Interviewer: An isoleucine on one of the target's helices lies against both binding helices of the starting design, a 72-residue minibinder. The target is an HTH luxR-type domain-containing protein from an unclassified Mesorhizobium, possibly just one domain of it.

Target sequence: MLFAQSTIFGANGCGAETMERPPIEEIPNLSTRERECILWTARGKSSWEMGKILNISENTVNFHMKNVMRKLGAGSRTVAAIKAVSFGILELEEVVTATELSSGDD

Starting binder: PSEEEKRKRFKTFVLQIARLLRKDSDEDAIREFKKLIEKYGHEDAIDEAIEWAKEEGNDYLADFLKKVRDLQ

The two are predicted to dock like this:
Amino acid sequence: MLFAQSTIFGANGCGAETMERPPIEEIPNLSTRERECILWTARGKSSWEMGKILNISENTVNFHMKNVMRKLGAGSRTVAAIKAVSFGILELEEVVTATELSSGDD
Amino acid sequence: PSEEEKRKRFKTFVLQIARLLRKDSDEDAIREFKKLIEKYGHEDAIDEAIEWAKEEGNDYLADFLKKVRDLQ
């Protein structure tokens, strides 16, 4: 259904509280911070490192990662990172920077 | 974006994830990882990652990647 343009508020999912059947596979909607956290997780950074990079507390990073894992149905942050790439939430070009590829010109 | 650059990005990604899996792996993570590799690469991609792990002196990572590859 293309008309998820109202994804901003009260979006989709209205009235989908039915059976035990899992919902159709849909790409989870991550907040900007959640996406940033899962991106750095896929790049191999710890919560402490991510806090330094994003200029937020480690606890805040952990909070975002908890939400990401819940949204992706992942039991670990490693599974969450894998699923984020599989769903197309993260592109390989983002996860593997030019620094990682070409000897760290940064 | 050459094919060589795309291939290098995928190879680097595989190594990054394999390091995470080695530290805190479970069967779900291994299974998801194998599915991802099969979707975007071939067994050649993971074989190359095994060689890179060996070149870095990381025998544990190389052995882990072999287990992932052998998972049928």
């Amino acid at each position: 259904m293309l008309f998820a343009q109202s994804t901003i508020f009260g979006a989709n999912g209205c009235g989908a509280e039915t059976m035990e059947r899992p919902p159709i596979e849909e790409i989870p909607n991550l907040s900007t911070r959640e996406r940033e956290c899962i991106l750095w997780t896929a790049r191999g950074k710890s919560s402490w490192e991510m806090g330094k990079i994003l200029n937020i507390s480690e606890n805040t990073v952990n909070f975002h990662m908890k939400n990401v894992m819940r949204k992706l149905g992942a039991g670990s942050r490693t599974v969450a990172a894998i699923k984020a790439v599989s769903f197309g939430i993260l592109e390989l070009e983002e996860v593997v920077t030019a620094t990682e590829l070409s000897s760290g010109d940064d | 974006p050459s094919e060589e650059e795309k291939r290098k990005r995928f190879k680097t990604f595989v190594l990054q994830i394999a390091r995470l899996l080695r530290k805190d792996s479970d069967e779900d993570a291994i299974r998801e990882f194998k599915k991802l590799i099969e979707k975007y690469g071939h067994e050649d991609a993971i074989d190359e990652a095994i060689e890179w792990a060996k070149e870095e002196g990381n025998d544990y990572l190389a052995d882990f990647l072999k287990k992932v590859r052998d998972l049928q």

What kind of evidence do we have?

Designer: Every structure and outcome comes from a prediction model, and no binding has been measured. Each round mutates the best design so far, the baseline, and is compared with it.

Interviewer: Round one makes L20Y and F33E. The binder's helix 1 Leu20 rests on target Gly44, and its helix 2 Phe33 grazes target Ile82. What's the predicted binding outcome?

Designer: A large reduction, with no reliable placement of the binder. Tyrosine may crowd the site, or glutamate may disturb the binder's hydrophobic packing.

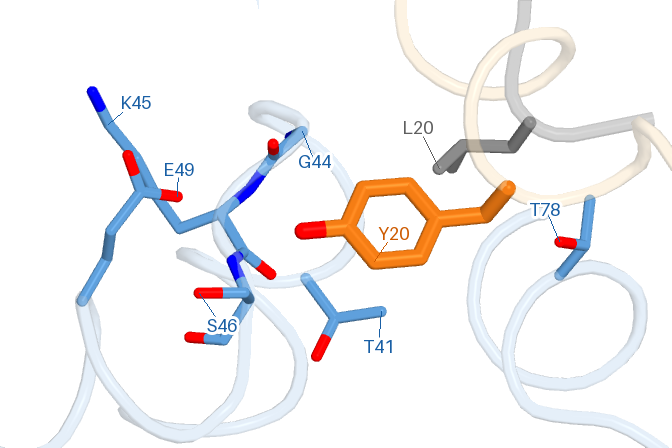
L20Y near target Gly44 and Thr78, with the old side chain gray, the new one orange and target residues blue. Here and below, any dashes link polar atoms that lie close in one sampled model; the description keeps to bonds found in a majority of the models.

Interviewer: Next come K8G, F13Y and L20T in helix 1. Lys8 has no steady partner, Phe13 lies against target Val85, Leu92 and Val95, and Leu20 meets Gly44. Is this variant predicted to hold on more tightly?

Designer: Seemingly not; its modelled grip stays similar, so the baseline stands. Tyr13 trades Val85 for Val96, Thr20 hydrogen-bonds to target Thr78, and binder Lys39 bonds to the backbone of target Ser86. Gains and losses may cancel.

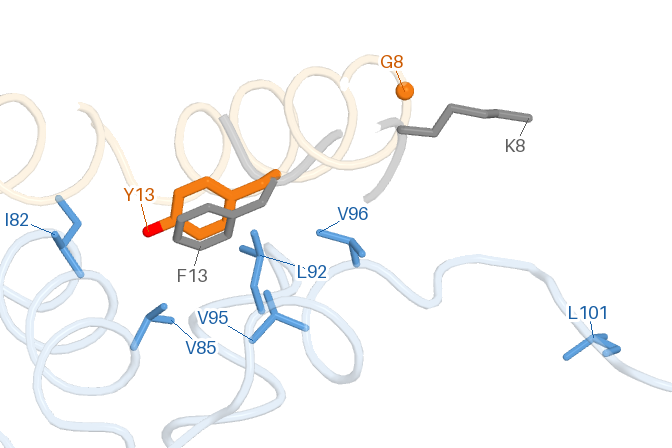
F13Y and K8G, with target Val85, Leu92, Val95 and Val96.

Interviewer: F13I changes that same phenylalanine, and E32W replaces a helix 2 glutamate lying against target Ile82. What do they do to predicted affinity?

Designer: They lower it, and the docking becomes uncertain. Tryptophan may be too bulky beside Ile82, though isoleucine could share the blame.

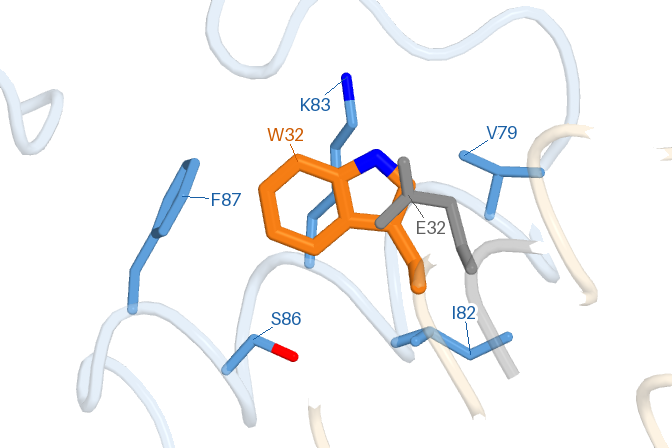
E32W beside target Ile82, Lys83 and Ser86.

Interviewer: Characterise the computed effect of E5A and E32T. Glu5 in helix 1 has no lasting target contact, while Glu32 leans on Ile82.

Designer: Unfavourable: predicted binding suffers, and no dependable pose emerges. Threonine is shorter and less suited to helices, so it may cover Ile82 poorly.

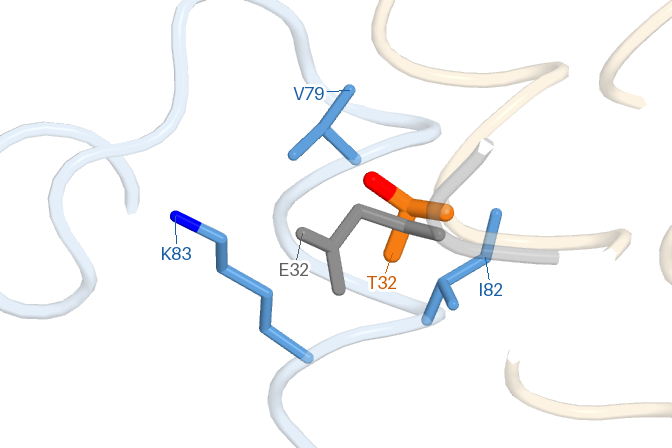
E32T with target Val79, Ile82 and Lys83.

Interviewer: Now L20A, A29L and L36S. Leu20 meets Gly44. In helix 2, Ala29 brushes target Val79 and Ile82, and Leu36 covers Ile82, Val85 and Ser86. What's the expected outcome?

Designer: A large reduction in predicted binding, without a credible pose. Shrinking both leucines removes hydrophobic surface, and Leu29 may not fit.

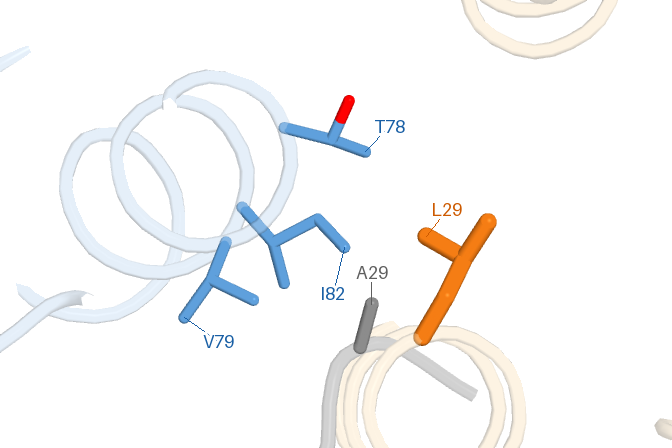
A29L near target Thr78, Val79 and Ile82, with the variant laid onto the earlier pose.

Interviewer: L20A and L36R replace those same leucines, over Gly44 and the Ile82 patch. Does the modelled hold tighten?

Designer: Seemingly not; the predicted grip loosens sharply, and the placement is unresolved. Arginine would bring charge onto a largely nonpolar patch, although Ala20 may also cost something.

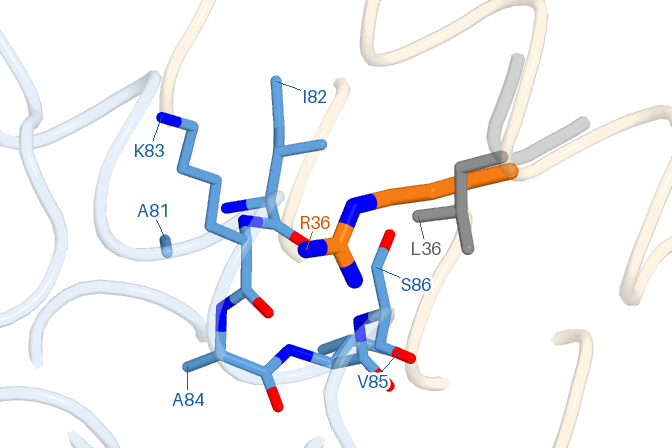
L36R near target Ile82, Val85 and Ser86, with the variant laid onto the earlier pose.

Interviewer: Then L20A, A29W and Y40L. Leu20 touches Gly44, Ala29 skims Val79 and Ile82, and helix 2 Tyr40 just reaches Val85 and Ser86. What happens to computed affinity?

Designer: It falls, again with no trustworthy pose. Tryptophan may need too much room, but L20A is common to these recent losses, so the cause stays open.

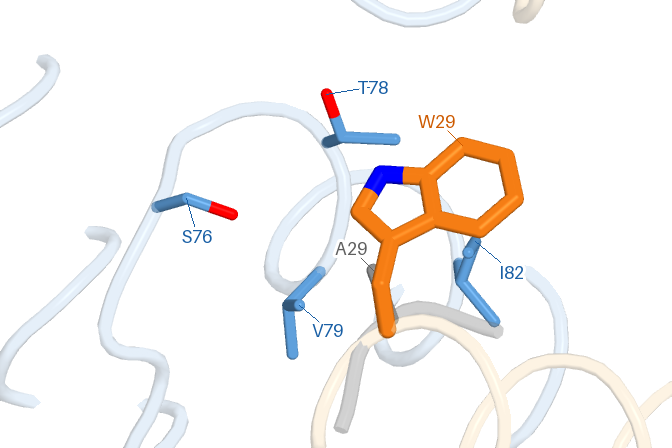
A29W near target Thr78, Val79 and Ile82.

Interviewer: Characterise the predicted effect of K8I, T12A and F13V, all in helix 1. Lys8 lacks a partner, Thr12 touches target Val96, and Phe13 meets Val85, Leu92 and Val95.

Designer: Favourable: modelled binding improves, and all are carried forward. Ile8 stays off the target, Ala12 keeps Val96, and Val13 meets Leu92, Val95 and Val96. Lys39 bonds to the Ser86 backbone. Smaller side chains may let the helix settle closer, but no single mutation can claim the gain.

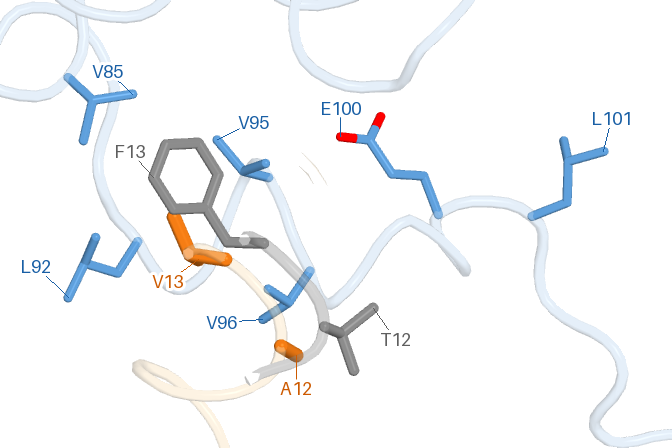
F13V and T12A against target Leu92, Val95 and Val96.

Interviewer: Next are Q16S, I17L and A45F. In helix 1, Gln16 hydrogen-bonds to the backbone of target Ala42 and lies against Arg43, while Ile17 touches Ile82. Helix 3 Ala45 has no steady contact. What's the predicted outcome?

Designer: A reduction. Ser16 only grazes Val95, Leu17 keeps Ile82, and Phe45 finds no partner. Binder Arg19 gains a salt bridge to target Glu100, and Leu20 reaches Thr78, but these apparently cannot replace glutamine's contacts.

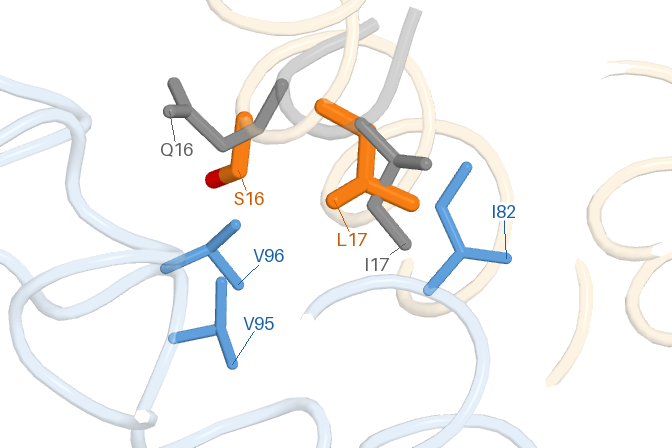
Q16S and I17L near target Ile82, Val95 and Val96, with the old binder laid onto the new pose.

Interviewer: L21I changes a helix 1 leucine resting on target Thr78, and S25P a loop serine without a regular partner. Is a tighter hold expected?

Designer: Seemingly yes, and both join the baseline. Ile21 only brushes Thr78 and Ile82, and Pro25 stays clear, but binder Asp26 now hydrogen-bonds to target Ser76. Proline may stiffen the loop and position that aspartate.

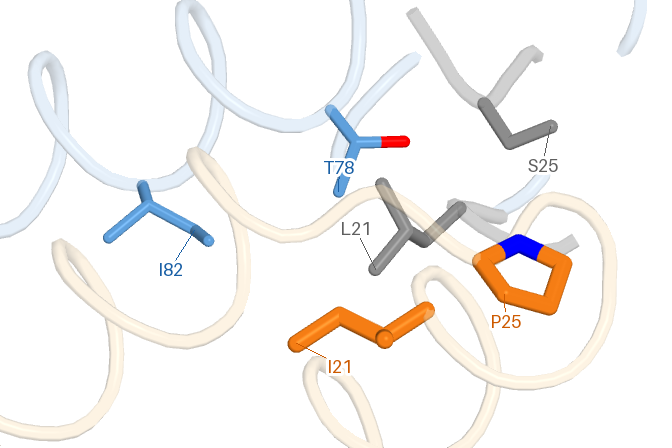
L21I and S25P, with target Thr78 and Ile82.

Interviewer: Now R9I and Y40F. Helix 1 Arg9 forms a salt bridge with target Glu93 and touches Leu101, while Tyr40 now rests on Leu92. What do they do to predicted affinity?

Designer: They raise it, and both are kept. Ile9 lies against Leu92 and Glu93, and Phe40 against Val85 and Ser86, while Leu36 loses Ser86. Nonpolar packing here may be worth more than an exposed salt bridge, which competes with water.

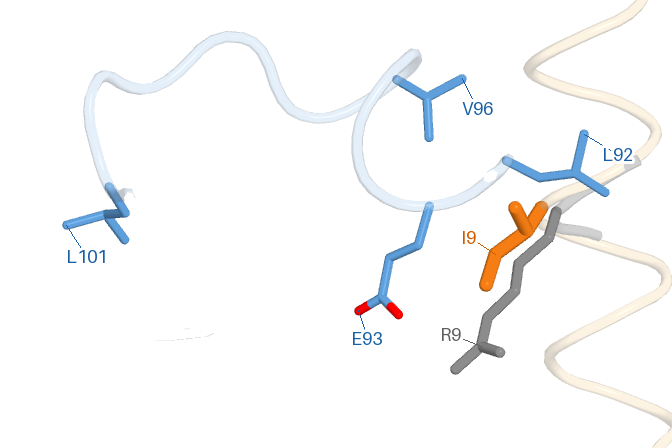
R9I beside target Leu92, Glu93 and Leu101.

Interviewer: Characterise the computed effect of V13F, L20D and F40Y. Val13 touches Leu92 and Val96, Leu20 now meets Ala42, and Phe40 covers Val85 and Ser86.

Designer: Strongly unfavourable: predicted binding suffers. Phe13 meets Val85, Leu92 and Val95, Asp20 scarcely reaches Thr78, and Tyr40 shifts to Leu92. The hydrogen bonds from Gln16 to Ala42 and from Asp26 to Ser76 disappear, suggesting the binder sits differently.

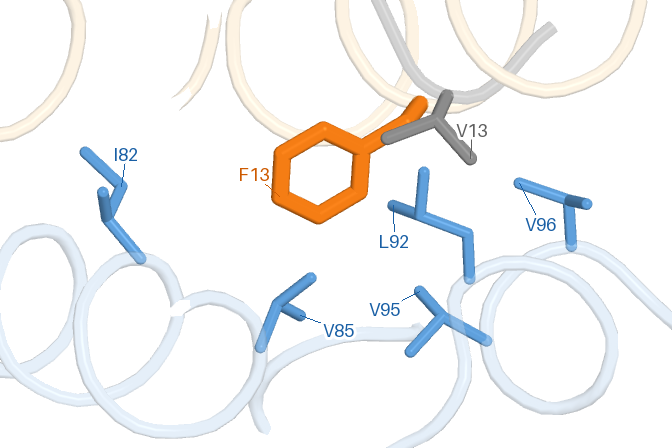
V13F among target Val85, Leu92, Val95 and Val96.

Interviewer: Then I9R, V13F and A29V. Ile9 meets Leu92 and Glu93, Val13 meets Leu92 and Val96, and Ala29 now rests on Thr78. What's the modelled binding outcome?

Designer: A large reduction. Arg9 touches Glu93 without a salt bridge, Phe13 again reaches Val85, and Val29 adds Val79. Despite extra packing elsewhere, Gln16 loses its bond to the Arg43 backbone and Asp26 its bond to Ser76. Bulkier side chains may push these polar partners apart.

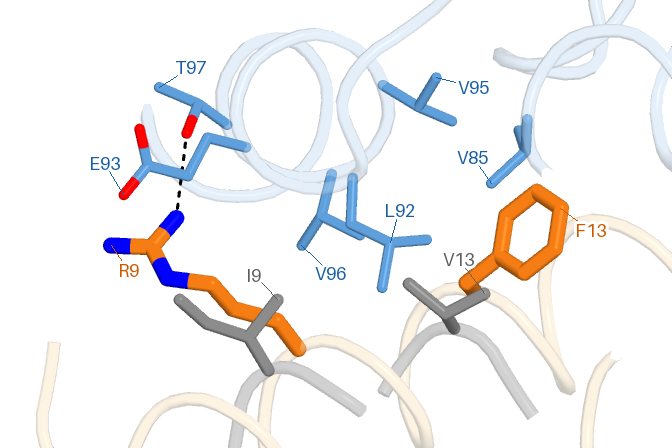
V13F and I9R, with target Val85, Leu92, Glu93 and Val95.

Interviewer: V13D and L20D replace the residues on Leu92 and Val96, and on Ala42. Is this variant predicted to grip more tightly?

Designer: Seemingly not; its computed hold weakens greatly, with no convincing pose. Burying aspartates against nonpolar surfaces is probably costly, since they give up water without gaining a partner.

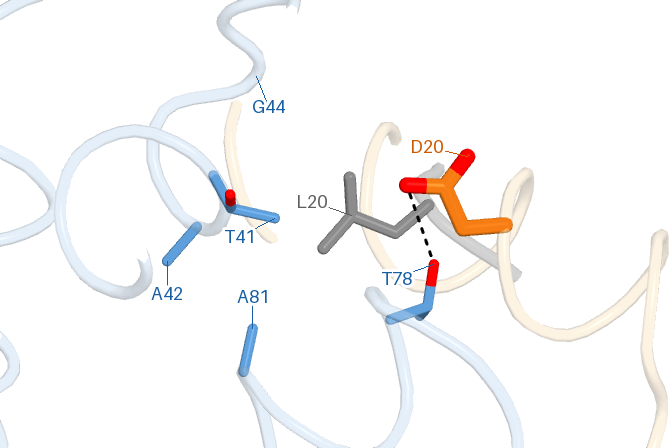
L20D near target Thr41, Ala42 and Thr78.

Interviewer: In helix 2, Asp28 grazes target Val79, and Glu32 lies along Ile82 and Lys83. What do D28W and E32L do to expected affinity?

Designer: They lower it steeply, leaving the pose uncertain. Removing acids near the positive Lys83 may hurt, as may tryptophan's bulk.

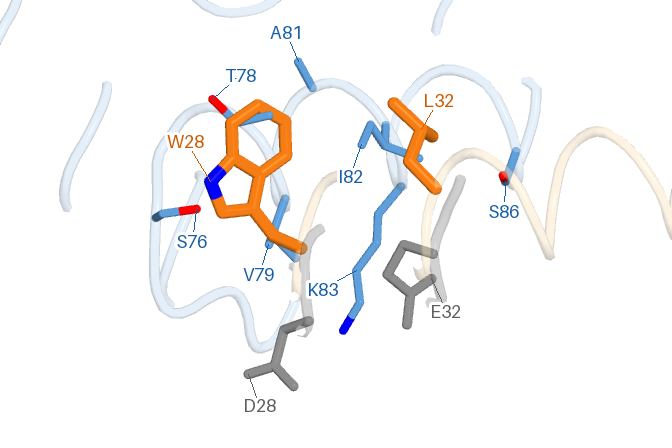
E32L and D28W near target Val79, Ile82 and Lys83, with the variant laid onto the earlier pose.

Interviewer: Characterise the predicted effect of I8R in helix 1 and A49Q in helix 3. Neither old residue steadily touches the target.

Designer: Favourable: computed binding improves, and both enter the baseline. The new residues also stay off the target, so contacts don't explain the gain.

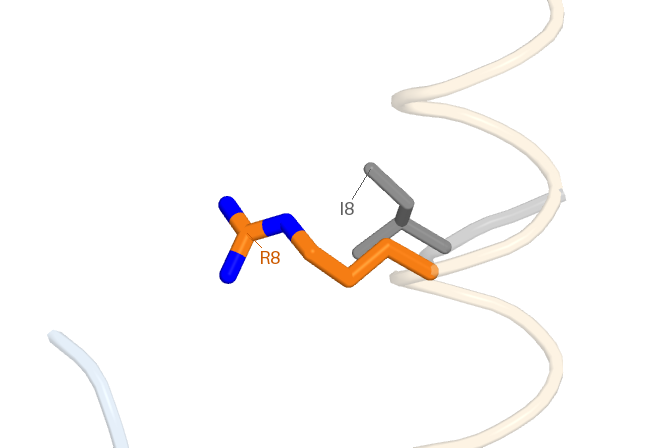
I8R, with no target residue close enough to be drawn.

Interviewer: Next, Q16S and A29S. Gln16 bonds to the backbones of Ala42 and Arg43 and rests against Arg43, while Ala29 touches Thr78. What's the predicted outcome?

Designer: A large reduction. Ser16 keeps only the Ala42 bond, and Ser29 stays on Thr78. Leu20 gains Thr41 and Thr78, but Ile9 loses Glu93, Val13 loses Val96 and Phe40 loses Val85. Serine's short reach at 16 may pull the binder out of position.

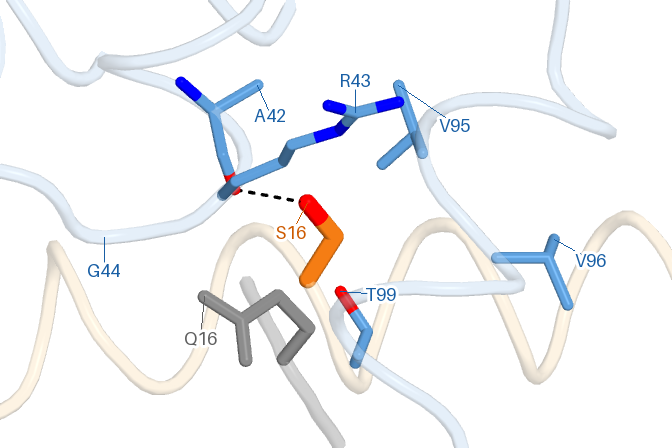
Q16S beside target Ala42 and Arg43.

Interviewer: Take Q16S and A29S again, replacing those same contacts, plus L20P at the leucine on Ala42. Does the modelled grip tighten?

Designer: Seemingly not; it is predicted to be far looser than the baseline's. Ser16 touches Arg43 without either backbone bond, and Pro20 and Ser29 make only glancing contacts around Thr78. New packing elsewhere doesn't compensate, and proline may also distort helix 1.

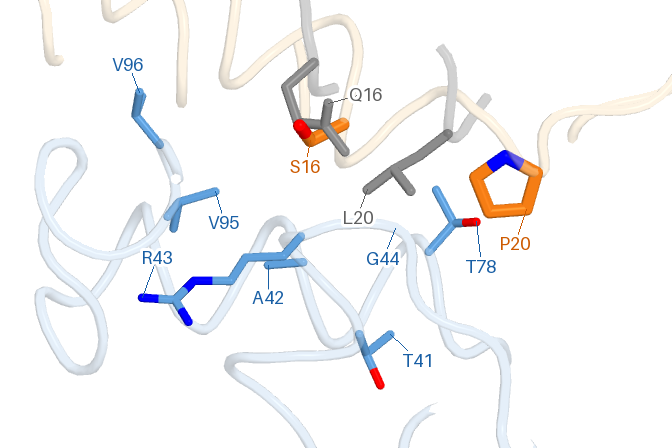
Q16S and L20P, with target Ala42, Arg43 and Thr78.

Interviewer: Now V13G, L20T and F40Q. Val13 meets Leu92 and Val96, Leu20 meets Ala42, and Phe40 spans Val85, Ser86 and Leu92. What happens to predicted affinity?

Designer: It drops sharply. Gly13 hardly reaches its partners, Gln40 keeps only Leu92, and Gln16 loses its Ala42 bond. Thr20 retains Ala42 and hydrogen-bonds to Thr78, as it did in round two's neutral variant, so lost hydrophobic cover at 13 and 40 seems the likelier cause.

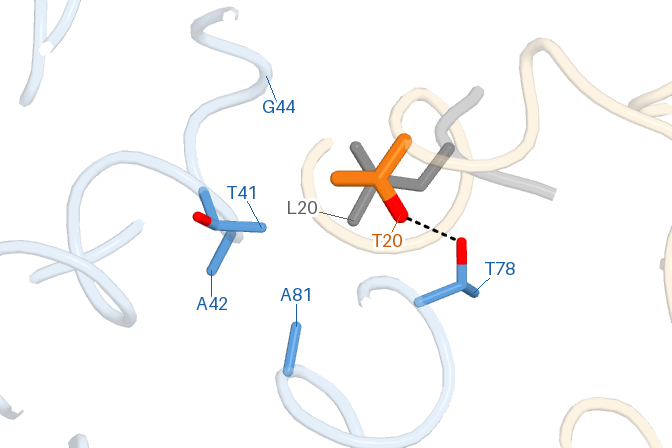
L20T near target Ala42 and Thr78.

Interviewer: Which design is best overall?

Designer: The baseline from round sixteen, which has a confidently modelled interface and far better predicted binding than the start. Its net mutations are K8R, R9I, T12A, F13V, L21I, S25P, Y40F and A49Q.

Final binder: PSEEEKRRIFKAVVLQIARLIRKDPDEDAIREFKKLIEKFGHEDAIDEQIEWAKEEGNDYLADFLKKVRDLQ

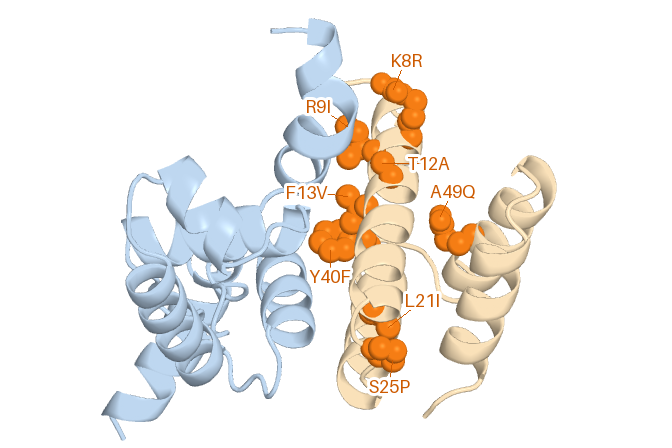
The final complex, with the target pale blue, the binder pale orange and side chains that differ from the start as orange spheres.

Interviewer: So what does this target want from a binder?

Designer: The predictions favour compact nonpolar side chains, binder Ile9, Ala12 and Val13, against target Leu92 and Val96. Binder Ile17, Leu36 and Phe40 supply hydrophobic cover from target Ile82 through Val85 to Leu92. Leu20 rests on target Ala42, a small Ala29 on Thr78, and Glu32 along Ile82 and Lys83.

Around that packing, they favour a long Gln16 reaching the target backbone at Ala42 and Arg43, with hydrogen bonds from Asp26 to target Ser76 and from Lys39 to the Ser86 backbone.

They disfavour charge at binder positions 13, 20 and 36, a return to phenylalanine at 13, serine at 16, bulk at 29 and replacing Glu32. Because mutations always came in groups, each of these preferences is an inference.